# Fitting a minibinder to a bacterial bS18-alanine N-acetyltransferase

The starting design was a 66-residue minibinder with a short strand and three helices. It sat on a bacterial [ribosomal protein bS18]-alanine N-acetyltransferase, pairing its strand with one of the target's and resting its first two helices on the neighbouring surface.

Target sequence: MRWWDIPAVHAIETSIFMTDPWSVEQFWSELSQPTRKYFVAAVGETIVGYAGSFVLSPEADVQTIGVAEDHQGQGIGALLLTTLIEQAIQAQAAQLILEVRSDNAAAIAMYQRFGFERISSRPNYYTPDVDALIMRLRPLVVVVGHD

Starting binder: MEYELYDTENSGSPEDVQEVLRLIKLYVRKAGIGEGEAPEFMKQILAETKTVDEVRAALEAYIASQ

Structure prediction before any mutation:
């Protein structure tokens, strides 16, 4: 992700995160930090997804993953997650942690296929009956195919 | 399905991003731009810039036009 990608990335962010999308300023703040690594997925010149991580060995976190609504269900999220896992391995992280809405069954299923396991939750974090699930991949390996 | 992946390492290092943000903040103060107007100013300056030098040149041109 380059700073001139931020307008297109932010447009996707606001279209897919209804209640608390990141601001343009938050994306700039992320890119300004040496512990962050951000990627975009593009079809030709059109940005269709993005993801970013925090890595400070042995710690790593998924900061965000987003895919444009009309490109969902095509494996772009799995490609972006694989890229973040590979980056975290290269940076010698021991694990990768993420937070996900408890009502996001599609994302949870994808994380479980990668070997993420739920390790805790924050009850009613988003709304009543919608928790924040904390999921962890440890050991840090890619067990799902890249192709 | 083929996708291209881009990262920040070759064209937008954290140091370059920090310098761009520093320059924007400096020129917001020099031009007396209010906090509520700073996002639109930033968008205008960064519309077609891809290097720190291009950002600096765009900021200098803005000041010279005032």
């Amino acid at each position: 992700m380059r700073w001139w990608d931020i307008p297109a990335v932010h447009a996707i962010e606001t279209s897919i995160f209804m209640t608390d999308p990141w601001s343009v300023e938050q994306f700039w703040s992320e890119l300004s930090q040496p512990t962050r690594k951000y990627f975009v997925a593009a079809v030709g010149e059109t940005i269709v997804g993005y993801a970013g991580s925090f890595v400070l060995s042995p710690e790593a976190d998924v900061q965000t993953i987003g895919v444009a609504e009309d490109h969902q269900g095509q494996g772009i999220g799995a490609l972006l997650l694989t890229t973040l896992i590979e980056q975290a391995i290269q940076a010698q992280a021991a694990q990768l942690i993420l937070e996900v809405r408890s009502d996001n069954a599609a994302a949870i299923a994808m994380y479980q296929r990668f070997g993420f396991e739920r390790i805790s939750s924050r009850p009613n974090y988003y709304t009543p009956d919608v928790d924040a699930l904390i999921m962890r991949l440890r050991p840090l390996v890619v067990v799902v195919g890249h192709d | 399905m083929e996708y291209e992946l881009y990262d920040t390492e070759n064209s937008g290092s954290p140091e370059d991003v920090q310098e761009v943000l520093r320059l924007i903040k400096l020129y917001v103060r020099k031009a007396g731009i209010g906090e509520g107007e700073a996002p639109e100013f930033m968008k205008q300056i960064l519309a077609e810039t891809k290097t720190v030098d291009e950002v600096r040149a765009a900021l200098e041109a803005y000041i010279a036009s005032q």

Nothing here was measured at the bench: the structures were computed, and so was every outcome.

On the binder's strand, E4 and Y6 made backbone hydrogen bonds to the target, while L5 lay against target A41, L79 and T83. From the first helix, V17, V20 and L21 gathered around target W28, joined by M42 and L46 from the second. The following loop met target W3 and W4.

Each step below mutated the working design, meaning the best binder up to that point. Residues belong to the binder unless marked as the target's.

## The loops and the end of the second helix

Step 1 changed T to S at position 49, and the variant was predicted to bind more strongly than the starting design. Both residues hydrogen-bonded to target W3 through the backbone. Nearby, L46 gained its own backbone bond to target W3; elsewhere, P14 reached target S32 and M42 left target W28. Removing threonine's branch may have let the loop settle better around the tryptophan. S49 entered the working design.

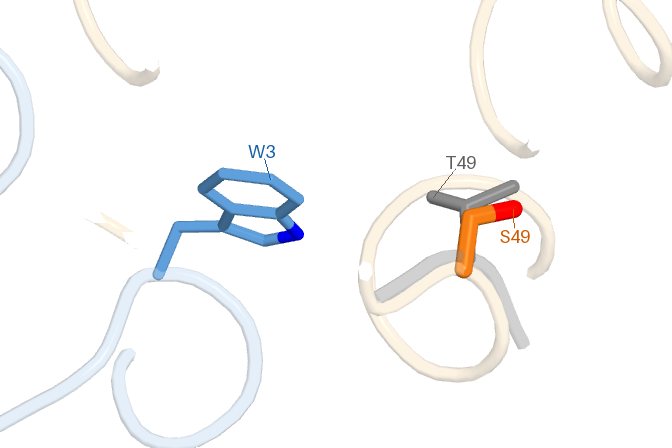
T to S at position 49 beside target W3, with the old side chain gray, the new one orange and target residues blue. Only one of the repeated predictions is pictured each time, with dashes for its possible hydrogen bonds; the discussion ignores those that don't recur across predictions.

Step 2, D to S at position 7, looked binding-neutral in the prediction. Serine lay against target F39 as aspartate had. T8 gained a backbone bond to target M1, but Y3 and Y6 lost hydrogen bonds to target Q74 and R2, respectively. These shifts may have cancelled out, and D7 stayed.

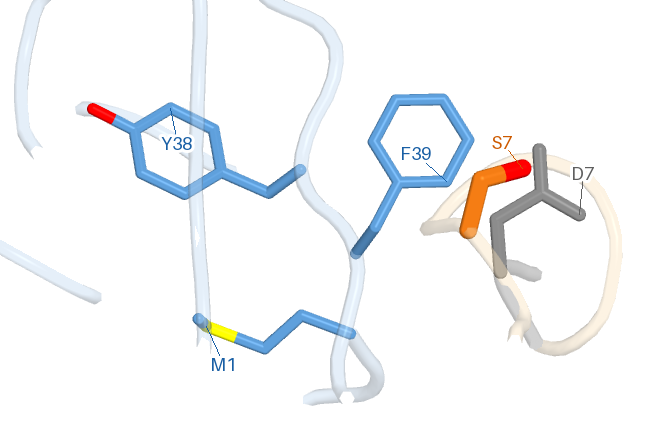
D to S at position 7, with target M1, Y38 and F39.

Step 3 combined L to A at position 46 with S to H at position 49, yielding a binder modelled to grip more firmly than the working design. Both positions kept their backbone bonds to target W3, and alanine still reached target W28. D16, K43 and A47 newly contacted target W3, W28 and P7, respectively. A smaller residue at 46 may have let the helix sit closer, although neither mutation was tested alone. Both were carried forward.

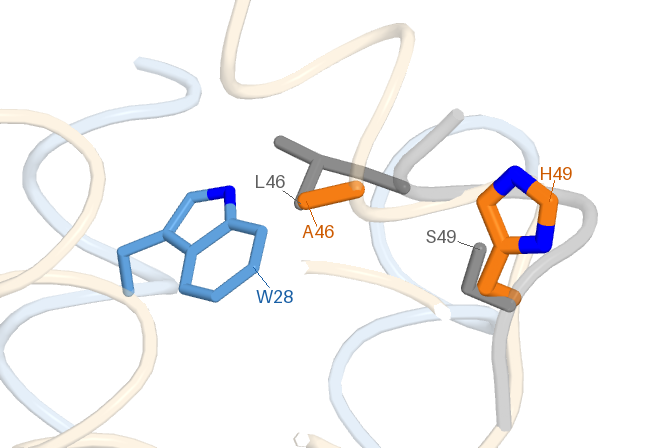
L to A at position 46 and S to H at position 49, with target W28.

Step 4, K to F at position 50, sharply diminished predicted affinity. Phenylalanine still touched target W4, but A46 lost its backbone bond to target W3, and D16 and K43 came away from target W3 and W28. New tryptophan contacts from V17, I24 and M42 did not compensate. Lysine's flexible chain can lie along an aromatic ring, whereas a rigid phenyl group perhaps forced the binder to sit differently. K50 stayed.

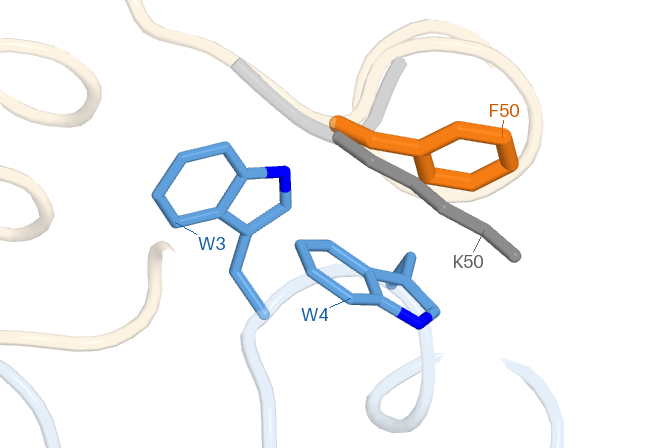
K to F at position 50, with target W3 and W4.

## The strand and the loop after it

With L to R at position 5 and Y to F at position 6, the step 5 binder was expected to underperform the working design. Arginine hydrogen-bonded to target T83 but gave up leucine's contact with target A41. Phenylalanine lost the packing against target R2, and its backbone bonded to target M1 rather than V40. A charge on a largely nonpolar patch was a plausible cost, but the missing hydroxyl could also have mattered. Neither mutation was kept.

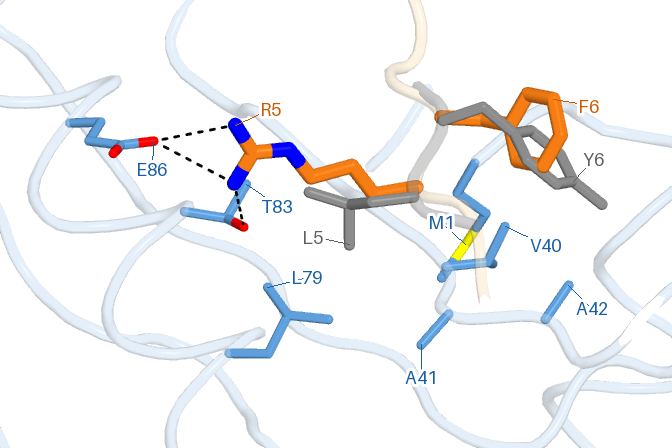
L to R at position 5 and Y to F at position 6, with target M1, V40, A41, L79 and T83.

In step 6, the computed effect of E to Q at position 4 was neutral. Glutamate had made a backbone bond to target A42, while glutamine only grazed target V40 and A42. The negative charge therefore seemed dispensable, though the contacts did not explain why losing that bond cost so little. E4 remained.

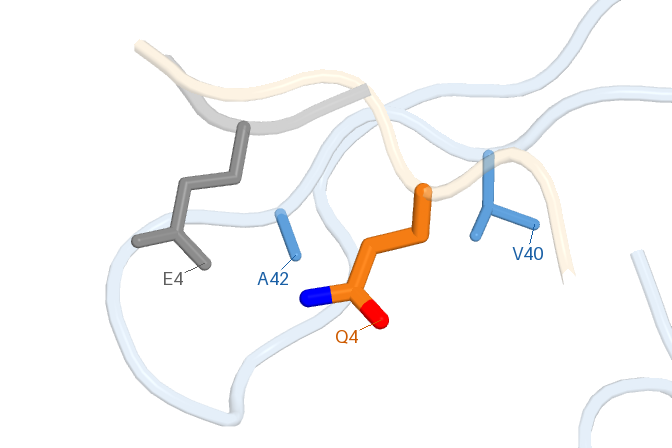
E to Q at position 4 near target V40 and A42, with the old binder overlaid on the new pose.

Step 7 paired D to S at position 7 with T to N at position 8, and this variant was predicted to bind more strongly than the working design. S7 kept the contact with target F39. Threonine had only brushed target M1, and asparagine also brushed target R2, L31 and Y38. Because S7 alone had been neutral in an earlier background, N8 or the combination probably mattered, but such light contacts offered no clear mechanism. Both joined the working design.

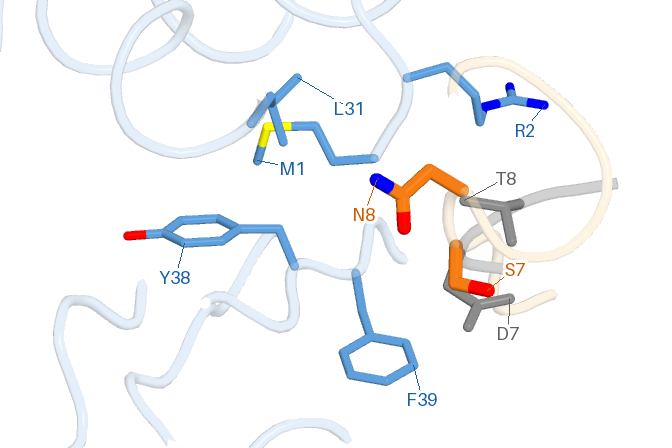
D to S at position 7 and T to N at position 8, with target M1, R2, L31, Y38 and F39.

Step 8, S to L at position 7, seemed to hurt predicted binding. Leucine kept target F39 and reached target T83, and K43 gained a salt bridge to target E25, but Y6 lost its packing against target R2. The added bulk may have disturbed the adjoining strand. S7 was retained.

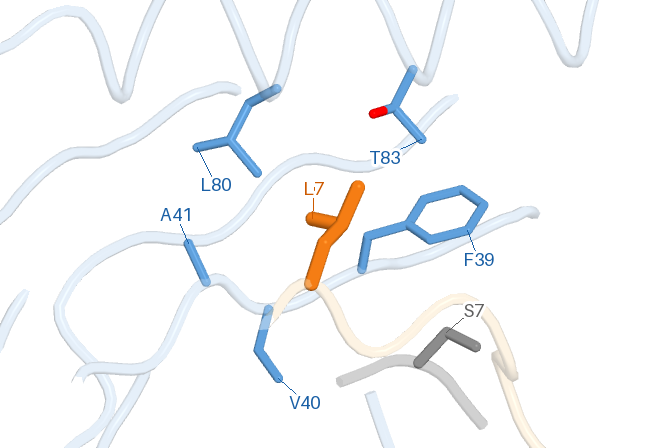
S to L at position 7 near target F39, L80 and T83, with the old binder overlaid on the new pose.

## The first helix and its neighbours

Step 9 made Q to M at position 18 and K to F at position 50, yielding a much weaker modelled grip. Methionine still touched target S32 but could not replace glutamine's hydrogen bond to that residue's backbone. F50 lost target W4, and the D16, K43 and A46 contacts lost in step 4 disappeared again, although N8 gained hydrogen bonds. F50 had already been damaging alone, so methionine's share was unclear. Both were discarded.

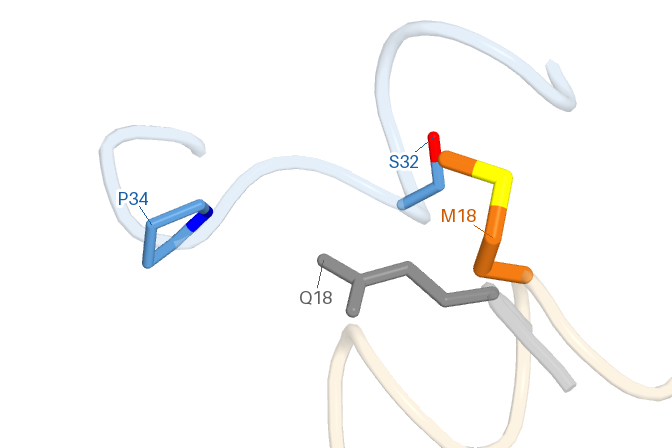
Q to M at position 18, with target S32 and P34.

Step 10, N to Y at position 8 with V to Y at position 17, greatly diminished computed affinity. Y8 made a backbone bond to target M1. Y17 kept valine's partners, added target W3 and hydrogen-bonded to the backbone of target W28. However, Y3 lost its bond to target Q74, Y6 left target A42 and P14 left target S32. The larger rings may have gained local contacts at the expense of the overall fit. Neither was adopted.

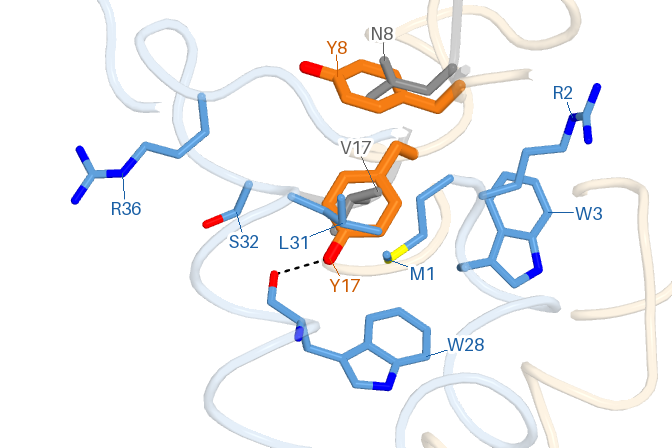
N to Y at position 8 and V to Y at position 17, with target M1, W3, W28, L31 and S32.

Carrying E to R at position 4 and Y to H at position 6, the step 11 binder was expected to fall far behind the working design. The strand's backbone bonds survived, but histidine lacked tyrosine's packing against target A42. The smaller, more polar ring may have covered the surface poorly, or the charge reversal at 4 may have been unfavorable. The modest contact change did not explain so large a drop. E4 and Y6 stayed.

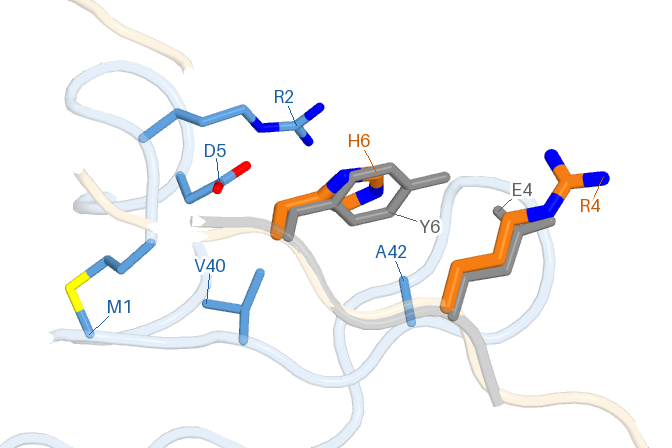
E to R at position 4 and Y to H at position 6, with target M1, R2, V40 and A42.

## The second helix against the tryptophans

In step 12, the predicted effect of A to N at position 46 was a large reduction in binding. Asparagine touched target W3, W4 and W28, but the backbone bond to target W3 was gone. So were the D16, K43 and A47 contacts that had arrived in step 3. A larger, polar group among these rings probably held the helix out of place. A46 was kept.

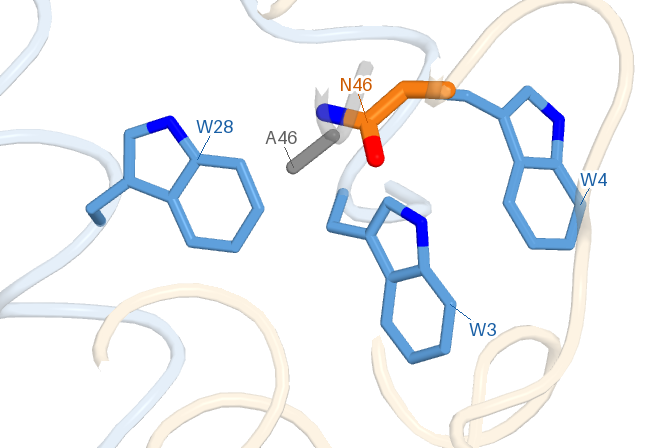
A to N at position 46, with target W3, W4 and W28.

Step 13 changed K to R at position 43 and A to S at position 47, and the variant was modelled to bind about as strongly as the working design. Arginine stayed on target W28 and added a salt bridge to target E25, while serine kept alanine's contact with target P7. Surface salt bridges compete with water, which might explain the lack of benefit. The working design was unchanged.

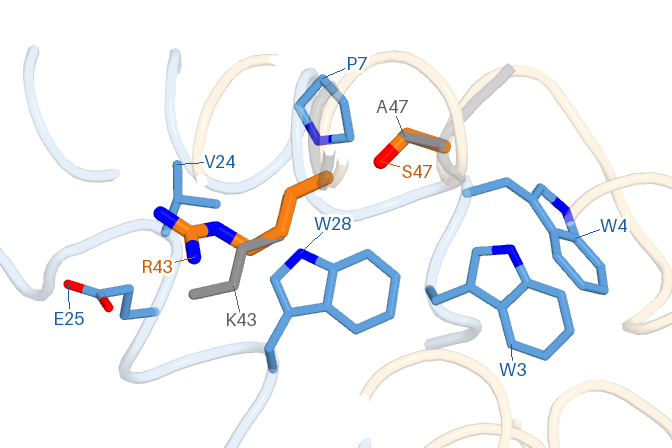
K to R at position 43 and A to S at position 47, with target P7, E25 and W28.

Step 14, A to G at position 46 with V to T at position 52, hurt binding badly in the prediction. Glycine lost the backbone bond to target W3 and only skimmed target W28. Position 52 remained at the fringe of target W3, while V55 lost contact with it. Glycine removes a packing methyl and tends to loosen helices, though a more polar residue at 52 could also have unsettled the fold. Both were dropped.

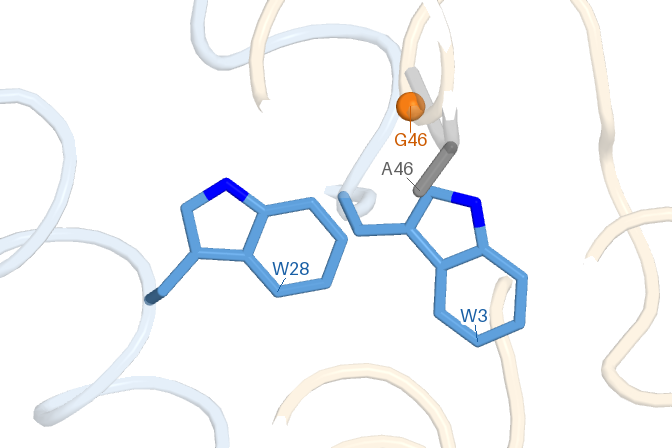
A to G at position 46, with target W3 and W28.

## The loops and their flanking helices

Step 15 introduced S to D at position 7 and N to D at position 8, giving a binder predicted to grip less firmly. D7 kept the contact with target F39, and both aspartates formed salt bridges with target K37, which S7 and N8 could not do. Repulsion between adjacent acids, or the cost of shedding their water, may have outweighed that attraction. S7 and N8 remained.

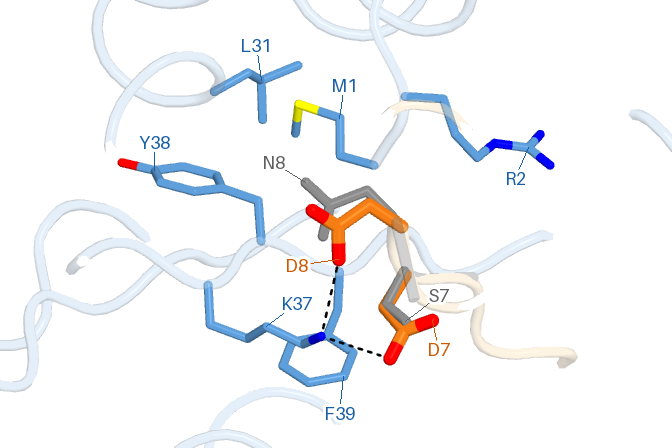
S to D at position 7 and N to D at position 8, with target K37, Y38 and F39.

Step 16, S to L at position 7 with A to P at position 47, lowered expected affinity steeply. The positions kept their respective partners, target F39 and P7. However, Y6 left target A42, and M42 replaced K43 against target W28. Proline lacks the backbone NH used in helical hydrogen bonding and may have distorted the helix, adding to the penalty seen with L7 alone. Neither went forward.

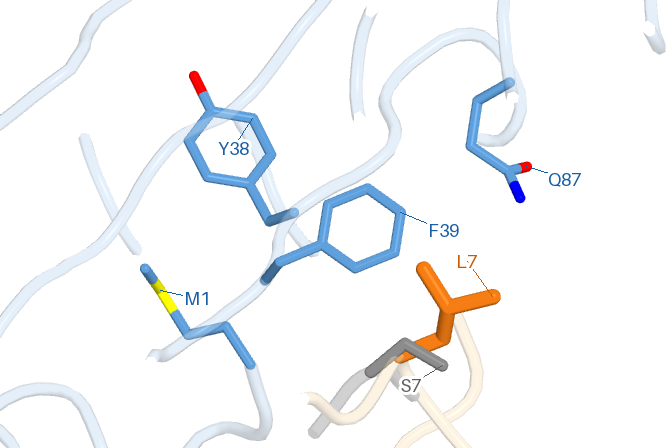
S to L at position 7, with target M1, Y38, F39 and Q87.

With E to Q at position 48 and H to S at position 49, the step 17 binder was expected to track the working design closely. Neither residue at 48 had a lasting target contact, and serine made the same backbone bond to target W3 as histidine. This suggested that the histidine ring was unnecessary and that A46 had mattered more in step 3. E48 and H49 stayed.

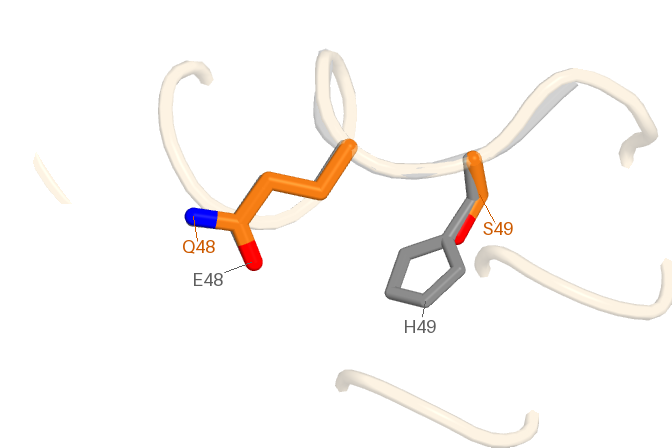
E to Q at position 48 and H to S at position 49, with no target residue near enough to draw.

In step 18, the computed effect of Q to L at position 18 with T to I at position 51 was a large reduction in binding. Leucine touched target S32 but lost the hydrogen bond to its backbone, and position 51 stayed marginal to target W3. As in step 9, N8 gained hydrogen bonds while D16, K43 and A46 lost tryptophan interactions. Either the missing amide or a disturbed loop could have shifted the binder. Both mutations were rejected.

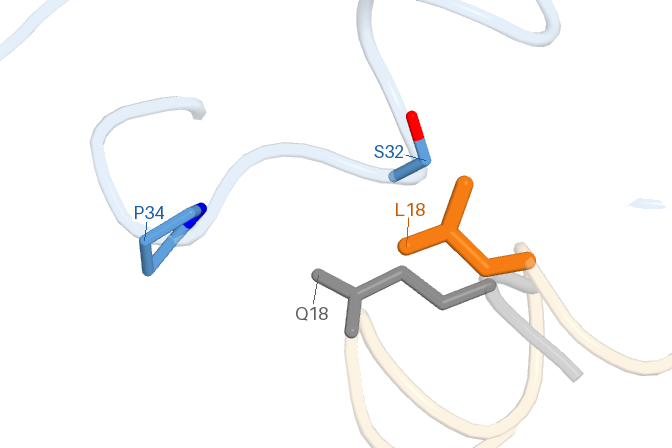
Q to L at position 18, with target S32 and P34.

## The whole interface

The best design overall came from step 7. It differed from the start by S7, N8, A46 and H49, was predicted to bind far better, and had a confidently modelled interface.

Final binder: MEYELYSNENSGSPEDVQEVLRLIKLYVRKAGIGEGEAPEFMKQIAAEHKTVDEVRAALEAYIASQ

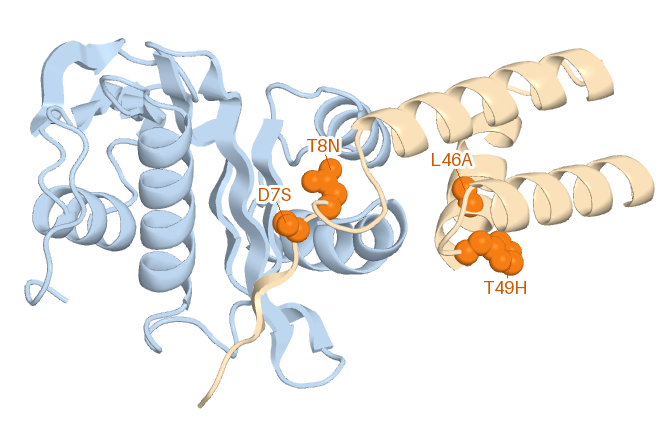
The final complex, with the target pale blue, the binder pale orange and side chains that differ from the start as orange spheres.

The predictions favored a strand paired with target V40 and A42, with Y3 and L5 covering the nonpolar surface around target L79 and Y6 lying against target R2, V40 and A42. They also favored small, uncharged polar residues at 7 and 8. On the first helix, aliphatic V17, V20 and L21 covered target W28, and Q18 offered an amide to the backbone of target S32. Positions 5, 6, 17 and 18 were only changed in pairs, so their preferences remained tentative, and 3, 20 and 21 were never varied.

The clearest preferences lay around target W3, W4 and W28: alanine at 46, backbone bonds from 46 and 49 to target W3, and flexible lysine at 50. Conservative swaps at 4, 43, 47 and 48 were tolerated, as was either serine or histidine at 49. The predictions argued against asparagine at 46, phenylalanine at 50 and leucine at 7 and, from paired mutations, against glycine at 46, proline at 47 and adjacent acids at 7 and 8. Overall, they favored side chains that preserved the backbone's fit over those that merely added bulk or a salt bridge.